Interviewer: A phenylalanine sits in a loop of our target, a PilZ domain-containing protein, with a tryptophan on a nearby strand. The binder is a nanobody, numbered sequentially along its chain.

Target: MTERRKLERIDVDEVAYMFGDGASSRCRVLNMSEHGAAIELPSKRFVNSTFKLMLEKDRTVYSCRLIWSNDNRIGVSFE

Starting nanobody: QVQLVESGGGLVQPGGSLRLSCAASGSSSNFLYRGWYRQAPGKQRELVAHILSDGYTGYADSVKGRFTISRDNAKNTVYLQMNSLKPEDTAVYYCNESDNVPDPAEGYDPSEDDSWGQGTQVTVSS

Folding the sequences together gives this model.
């Protein structure tokens, strides 16, 4: 059933910042939709199941829930 | 290296309950992900339930409302409480521990390099 995950994902290359644990870290948004994003970290690291993401270009802030992680890439849903 | 041992499987009638345990030996109390998977004869291994290091849990649709995953950090053990068991729950149940959070729908299958238990058989039959 391929349609259960069909969402409008747009490839982007945006600098963003993850924060929510008293520290922020720079990351790169690889694609996004109204409902979520794929994010690339500079290196593999521990990521909490919830955090905030701010896009550099327009300062939009998303509340994120971790859906998957694989090495230095993560997928999130927006809450 | 973490070693995982499942226990608690067995034969049970439809409608019955079982509680599986997945005990980790070693010092891996800092796992990111611990999951329960199952594999029936002739079928692919499938996710049943998982728990993340911050306590967030997830379930396969087929077991929601019937199964509960939980953990006891003092014992370094993750549990799967299985209620209202059905014949289609018959399978070998495996636990794993990972530094990644898999999502097969995105093509991120559980890695063979994760720590896996040897499995415990659950048979639901009259």
């Amino acid at each position: 059933m391929t349609e259960r995950r069909k969402l409008e994902r747009i490839d982007v290359d945006e600098v963003a910042y993850m924060f929510g644990d008293g520290a922020s870290s720079r990351c790169r948004v690889l694609n996004m939709s109204e409902h979520g994003a794929a994010i690339e970290l500079p290196s593999k690291r521990f990521v909490n199941s919830t955090f905030k993401l701010m896009l550099e270009k327009d300062r939009t802030v998303y509340s994120c829930r971790l859906i998957w992680s694989n090495d230095n890439r993560i997928g999130v849903s927006f809450e | 290296q973490v070693q995982l041992v499942e226990s608690g499987g067995g034969l049970v009638q439809p409608g019955g309950s079982l509680r599986l345990s997945c005990a980790a030996s070693g010092s891996s109390s800092n796992f990111l992900y611990r999951g329960w998977y199952r594999q029936a004869p002739g079928k692919q291994r499938e996710l049943v339930a998982h728990i993340l290091s911050d306590g967030y849990t997830g379930y396969a649709d087929s077991v929601k409302g019937r199964f509960t995953i939980s953990r006891d950090n003092a014992k370094n053990t993750v549990y799967l409480q299985m209620n209202s068991l059905k014949p289609e729950d018959t399978a070998v149940y495996y636990c794993n521990e990972s530094d990644n959070v898999p999502d097969p729908a995105e093509g991120y299958d559980p890695s063979e390099d994760d720590s896996w238990g040897q499995g415990t058989q659950v048979t639901v039959s009259s």

How do they meet?

Designer: Every structure and outcome here comes from a computer model, with nothing measured at the bench. The binder's Leu32, in CDR1, rests against that phenylalanine, Phe46. In CDR2, Asp54 hydrogen-bonds to target Ser49, and Tyr56 lies against target Ser49 and Arg65. In CDR3, Asn100 hydrogen-bonds to target Lys44 and Asp71, Val101 pairs backbones with target Ser69, and both Val101 and Asp103 touch the tryptophan, Trp68.

Interviewer: What comes of mutating the binder's leucine 32 to glutamine and aspartate 99 to phenylalanine?

Designer: That candidate ranks better and becomes the incumbent, the design to beat. Gln32 keeps the contact with target Phe46, and its amide adds hydrogen bonds to target Ser69 and the Val47 backbone. In CDR3, Asp99 only grazed the target, whereas Phe99 lies against its Lys44, Arg45 and Phe46. Either mutation could account for the gain.

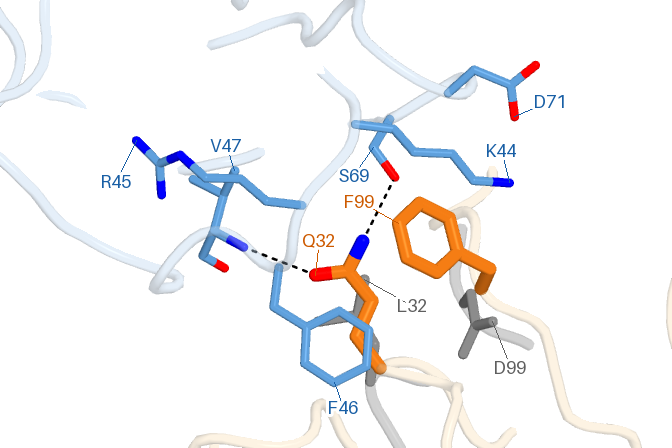
Aspartate 99 to phenylalanine and leucine 32 to glutamine, with old side chains gray, new ones orange, and target residues including Lys44, Phe46, Val47 and Ser69 blue. Each close-up shows one of several predicted models, with close polar atoms joined by dashes; the description keeps to bonds found in a majority of the models.

Interviewer: How about serine 29 to threonine, phenylalanine 31 to valine, aspartate 54 to asparagine and aspartate 103 to serine?

Designer: It ranks far worse, and the model cannot place the binder reliably. The CDR1 pair only brushed target Phe46, but Asp54 hydrogen-bonded to target Ser49, and Asp103 had a salt bridge with target Arg5. Losing those carboxylates is a plausible cause, though neither is isolated.

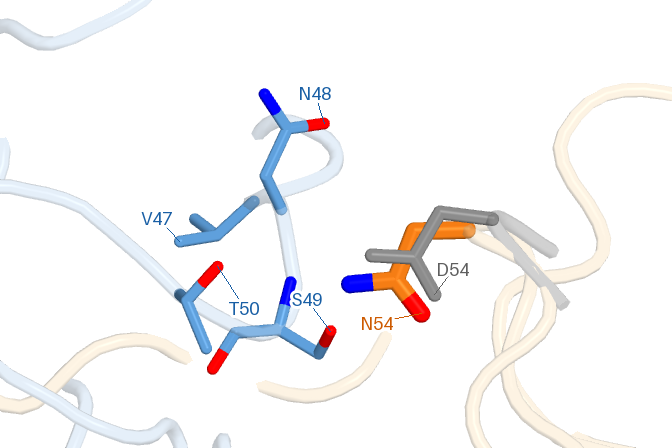
Aspartate 54 to asparagine, overlaid on the earlier pose, near target Asn48, Ser49 and Thr50.

Interviewer: And aspartate 54 to threonine with asparagine 100 to glycine?

Designer: By the model, that is far less likely to bind, and its placement is uncertain. Threonine may not reproduce Asp54's bonds to target Ser49, while glycine has no side chain to replace Asn100's hold on target Asp71.

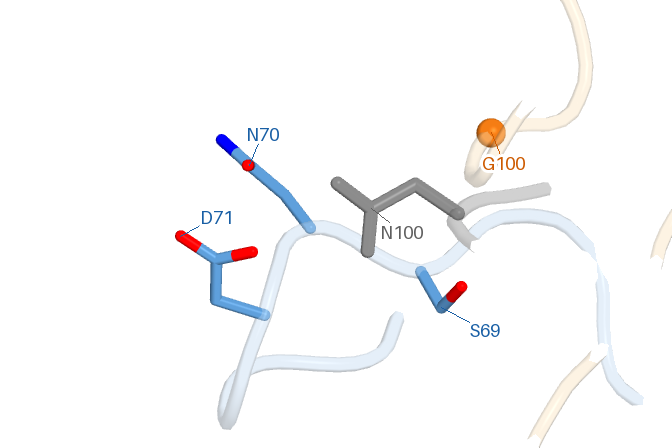
Asparagine 100 to glycine, overlaid on the earlier pose, beside target Ser69, Asn70 and Asp71.

Interviewer: Suppose we take serine 53 to asparagine and asparagine 100 to aspartate?

Designer: The ranking is far worse, with no dependable pose. The binder's Ser53 hardly touched the target, so I suspect position 100. Aspartate has asparagine's shape, but it cannot donate hydrogen bonds and would bring negative charge toward target Asp71.

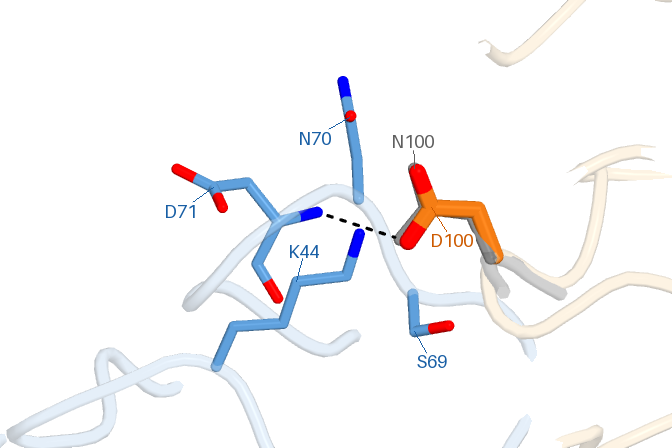
Asparagine 100 to aspartate, with target Lys44, Ser69, Asn70 and Asp71.

Interviewer: What about phenylalanine 99 to tyrosine and asparagine 100 to arginine?

Designer: This candidate also ranks far worse and finds no settled position. Arginine could complement target Asp71 in charge, but may be too long for Asn100's place against target Ser69 and Asn70. Tyrosine also adds a hydroxyl to the ring beside target Phe46.

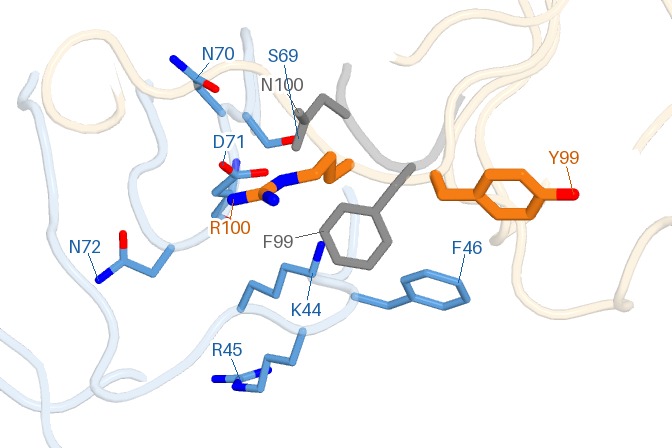
Phenylalanine 99 to tyrosine and asparagine 100 to arginine, overlaid on the earlier pose, near target Lys44, Phe46, Asn70 and Asp71.

Interviewer: And phenylalanine 99 to tyrosine paired with aspartate 103 to threonine?

Designer: Binding is far less likely, by the model, which offers no trustworthy arrangement. Tyrosine has now featured in both of these setbacks, so its hydroxyl may fit poorly. But threonine also gives up the charge Asp103 paired with target Arg5, so the cause stays open.

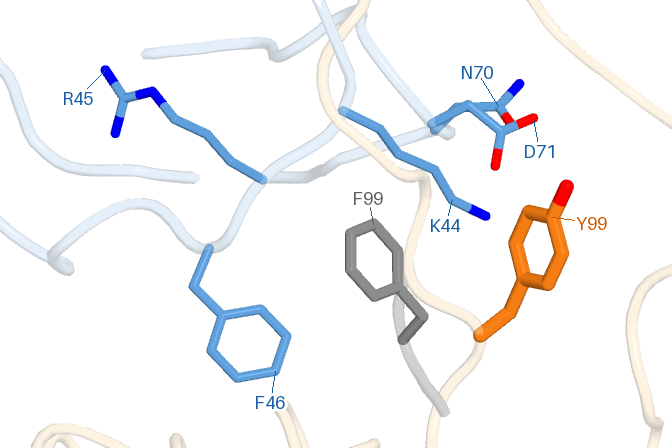
Phenylalanine 99 to tyrosine, overlaid on the earlier pose, by target Lys44, Arg45 and Phe46.

Interviewer: Within CDR3, what of asparagine 100 to glutamate, valine 101 to asparagine, aspartate 103 to tyrosine and glutamate 106 to aspartate?

Designer: Together they rank far worse, leaving the pose unresolved. They put an acid near target Asp71, make a hydrophobic neighbor of target Trp68 polar, remove the charge facing target Arg5, and shorten the side chain bridging to target Lys6. Any of these could hurt.

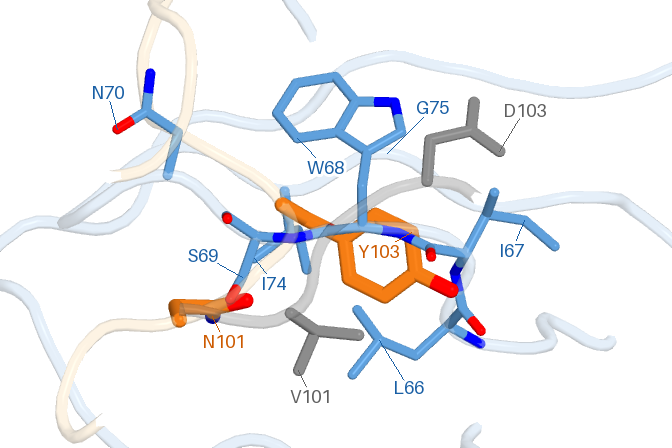
Aspartate 103 to tyrosine and valine 101 to asparagine, overlaid on the earlier pose, along target Leu66, Ile67, Trp68 and Ser69.

Interviewer: How does phenylalanine 31 to valine fare with alanine 105 to glutamate?

Designer: It ranks better, and both mutations enter the incumbent. In CDR3, Ala105 scarcely reached the target's N-terminal segment. Glu105 forms a salt bridge with Arg5 there, although it also approaches the like-charged Glu3. The binder's Val31 only skims target Phe46, as Phe31 did, while Ser53 settles against that ring and Tyr56 loses a hydrogen bond to target Arg65. The salt bridge may explain the gain, but it isn't tested alone.

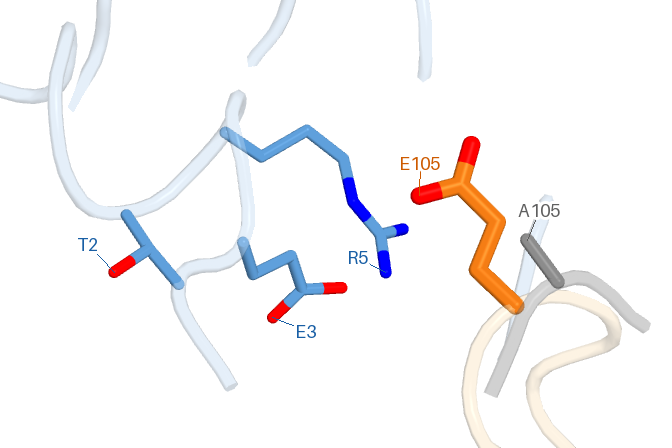
Alanine 105 to glutamate, with target Thr2, Glu3 and Arg5.

Interviewer: And serine 53 to arginine by itself?

Designer: The model finds it more likely to bind, so Arg53 is carried forward. Both residues contact target Phe46 from CDR2, and the binder's Glu106 now touches target Thr2. Arginine's long chain and flat, charged tip can suit an aromatic ring, though the contacts alone don't establish that reason.

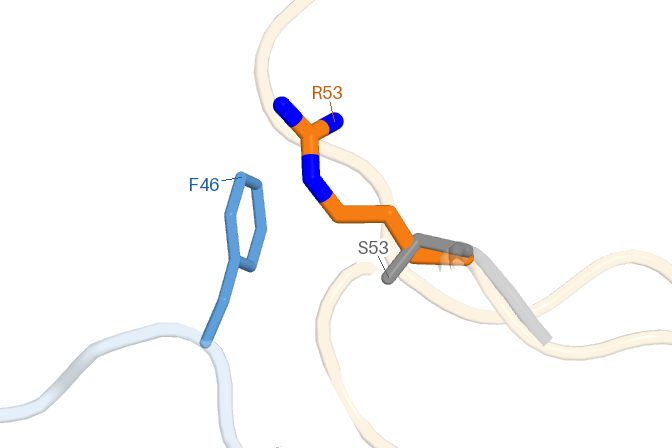
Serine 53 to arginine, beside target Phe46.

Interviewer: What does asparagine 100 to threonine do alone?

Designer: It ranks far worse. Thr100 still touches target Asn70, but loses the contact with Ser69 and the hydrogen bonds to Asp71. Next door, the binder's Val101 loses a hydrogen bond to target Ser69. I infer that asparagine's reach and amide group both matter, which fits the glycine, aspartate, arginine and glutamate candidates too.

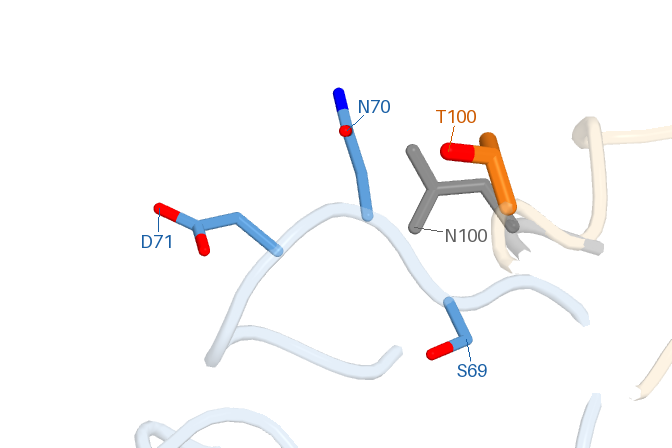
Asparagine 100 to threonine, with target Ser69, Asn70 and Asp71.

Interviewer: And glutamate 112 to aspartate?

Designer: The ranking is essentially unchanged, and the incumbent stays. This CDR3 position has no lasting contact with the target in either form, and the mutation preserves its charge.

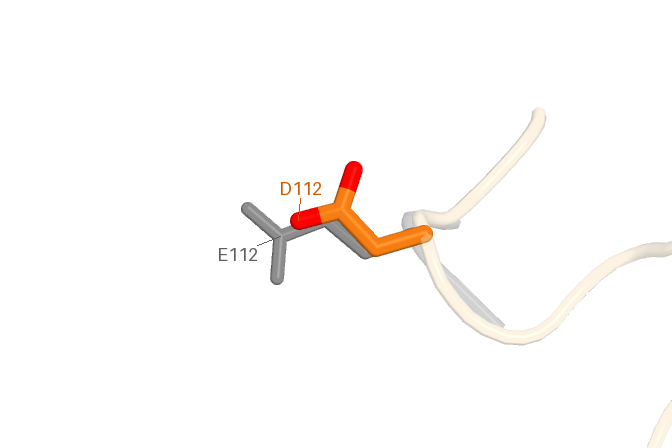
Glutamate 112 to aspartate, with no target residue near enough to draw.

Interviewer: What happens with serine 29 to glutamate, leucine 52 to proline, aspartate 54 to arginine and aspartate 103 to asparagine?

Designer: That candidate is far less likely to bind, by the model, and has no credible pose. The binder's Ser29 and Leu52 made only glancing contact, but proline could distort CDR2. Arginine replaces the short acid bonded to target Ser49, and asparagine removes the charge paired with target Arg5. I can't separate these effects.

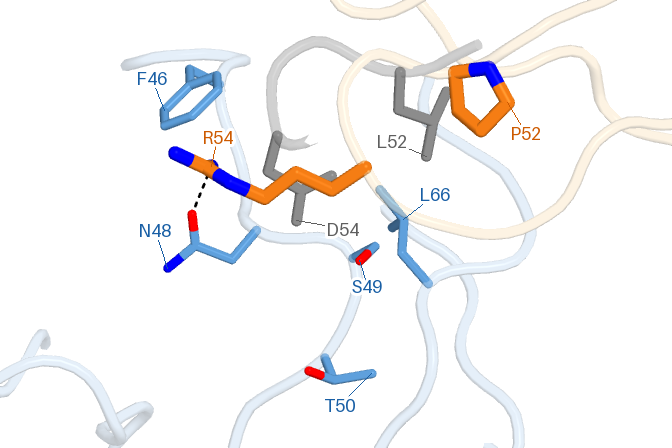
Aspartate 54 to arginine and leucine 52 to proline, overlaid on the earlier pose, near target Phe46, Ser49 and Leu66.

Interviewer: How about valine 31 to phenylalanine and glutamine 32 to phenylalanine?

Designer: The pair ranks far worse. Phe32 lies against target Phe46 and Val47, but cannot make Gln32's hydrogen bonds to Val47 and Ser69. The binder's Phe31 makes no stable contact, and Asn100 loses a bond to target Asp71. Since an earlier incumbent carried Phe31, losing the glutamine seems the likelier cause.

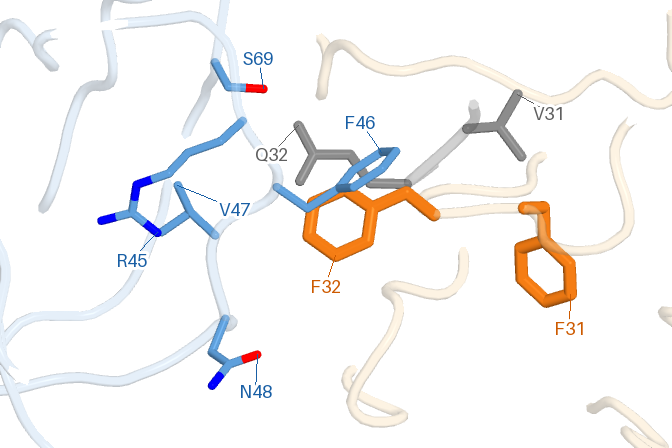
Glutamine 32 to phenylalanine and valine 31 to phenylalanine, near target Phe46, Val47 and Ser69.

Interviewer: And asparagine 30 to tyrosine with valine 101 to leucine?

Designer: By the model, binding becomes far less likely. In CDR1, Tyr30 meets target Lys44 and Phe46, where Asn30 made little contact. Leu101 keeps valine's hydrogen bonds and extends beyond target Trp68 to Leu66 and Ile67. The binder's Glu105 no longer nestles against target Arg5, but these mostly added contacts don't explain the drop.

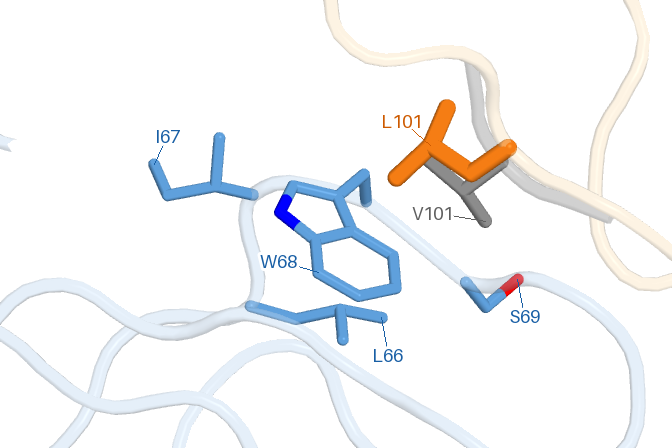
Valine 101 to leucine, along target Leu66, Ile67, Trp68 and Ser69.

Interviewer: What of valine 101 to phenylalanine with aspartate 103 to alanine?

Designer: It ranks worse. Phe101 spreads across the target strand from Leu66 to Ser69, keeping the backbone pairing but losing another hydrogen bond to Ser69. Ala103 still touches target Trp68 but forfeits the Arg5 salt bridge, and the binder's Glu105 and Glu106 loosen against the target's N-terminal segment. Either mutation might be responsible.

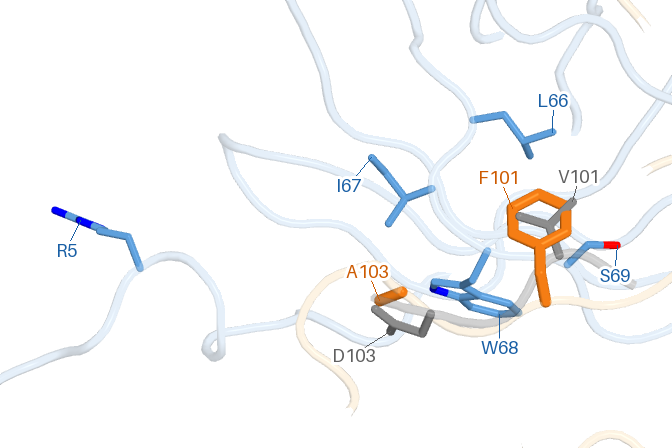
Valine 101 to phenylalanine and aspartate 103 to alanine, with target Arg5, Leu66, Ile67, Trp68 and Ser69.

Interviewer: And serine 28 to isoleucine, valine 101 to phenylalanine, glutamate 112 to aspartate and aspartate 113 to phenylalanine?

Designer: This one ranks better and takes over as incumbent. Phe101 again covers the target strand, now with Asp103 retained and touching target Ile67, and Tyr56 regains its bond to target Arg65. Phe113 makes no persistent contact, shedding both Asp113's salt bridge with target Lys44 and its unfavorable closeness to target Asp71. Binder positions 28 and 112 stay off the interface. Broader packing and less repulsion may help, but neither is isolated. The salt bridges from Asp103 and Glu105 to target Arg5 disappear, so they seem dispensable here.

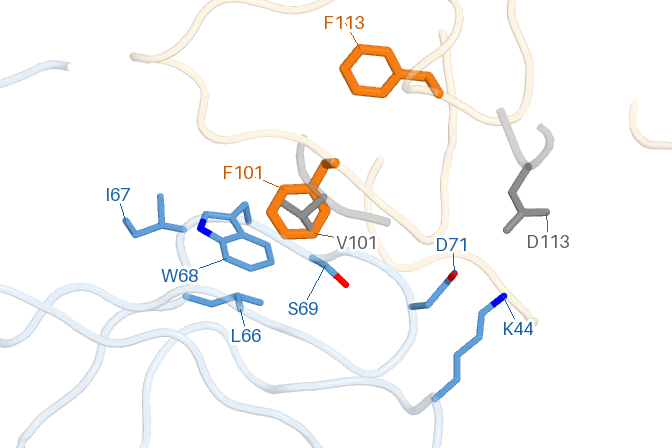
Valine 101 to phenylalanine and aspartate 113 to phenylalanine, with target Lys44, Leu66, Trp68, Ser69 and Asp71.

Interviewer: Which design comes out best overall?

Designer: That last candidate, which ranks far better than the start and has a confidently predicted interface.

Final nanobody: QVQLVESGGGLVQPGGSLRLSCAASGSISNVQYRGWYRQAPGKQRELVAHILRDGYTGYADSVKGRFTISRDNAKNTVYLQMNSLKPEDTAVYYCNESFNFPDPEEGYDPSDFDSWGQGTQVTVSS

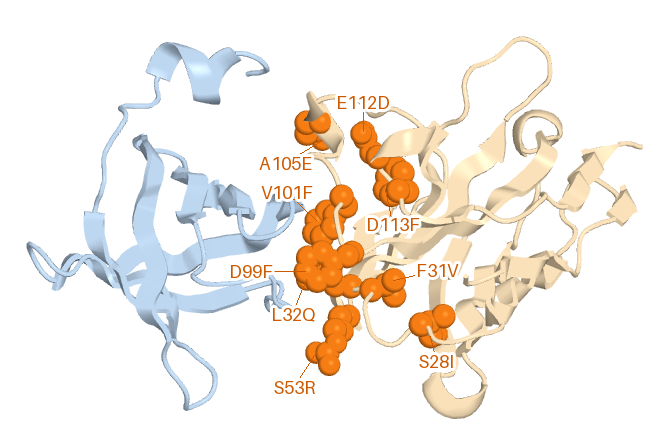
The whole final complex, with the target pale blue, the binder pale orange and side chains that differ from the start as orange spheres.

Interviewer: So what does this target want from a binder?

Designer: The predictions favor surrounding target Phe46 with the binder's Phe99, Arg53 and Gln32, whose amide also bonds to target Val47 and Ser69. Along the target's Trp68 strand, they favor backbone pairing from position 101, with phenylalanine in the best design, and Asp103 alongside. Asn100, bonded to target Asp71, is the best-supported residue to keep. Asp54 and Tyr56 complete the interface at target Ser49 and Arg65.

They disfavor replacing Asn100 and, less certainly because those mutations come in groups, replacing Asp54 or Asp103, or putting phenylalanine at 32, tyrosine at 99, or tyrosine at 30 together with leucine at 101. Extra contact alone does not ensure a better ranking, so the predictions favor adding packing while preserving the short polar side chains that hydrogen-bond to the target.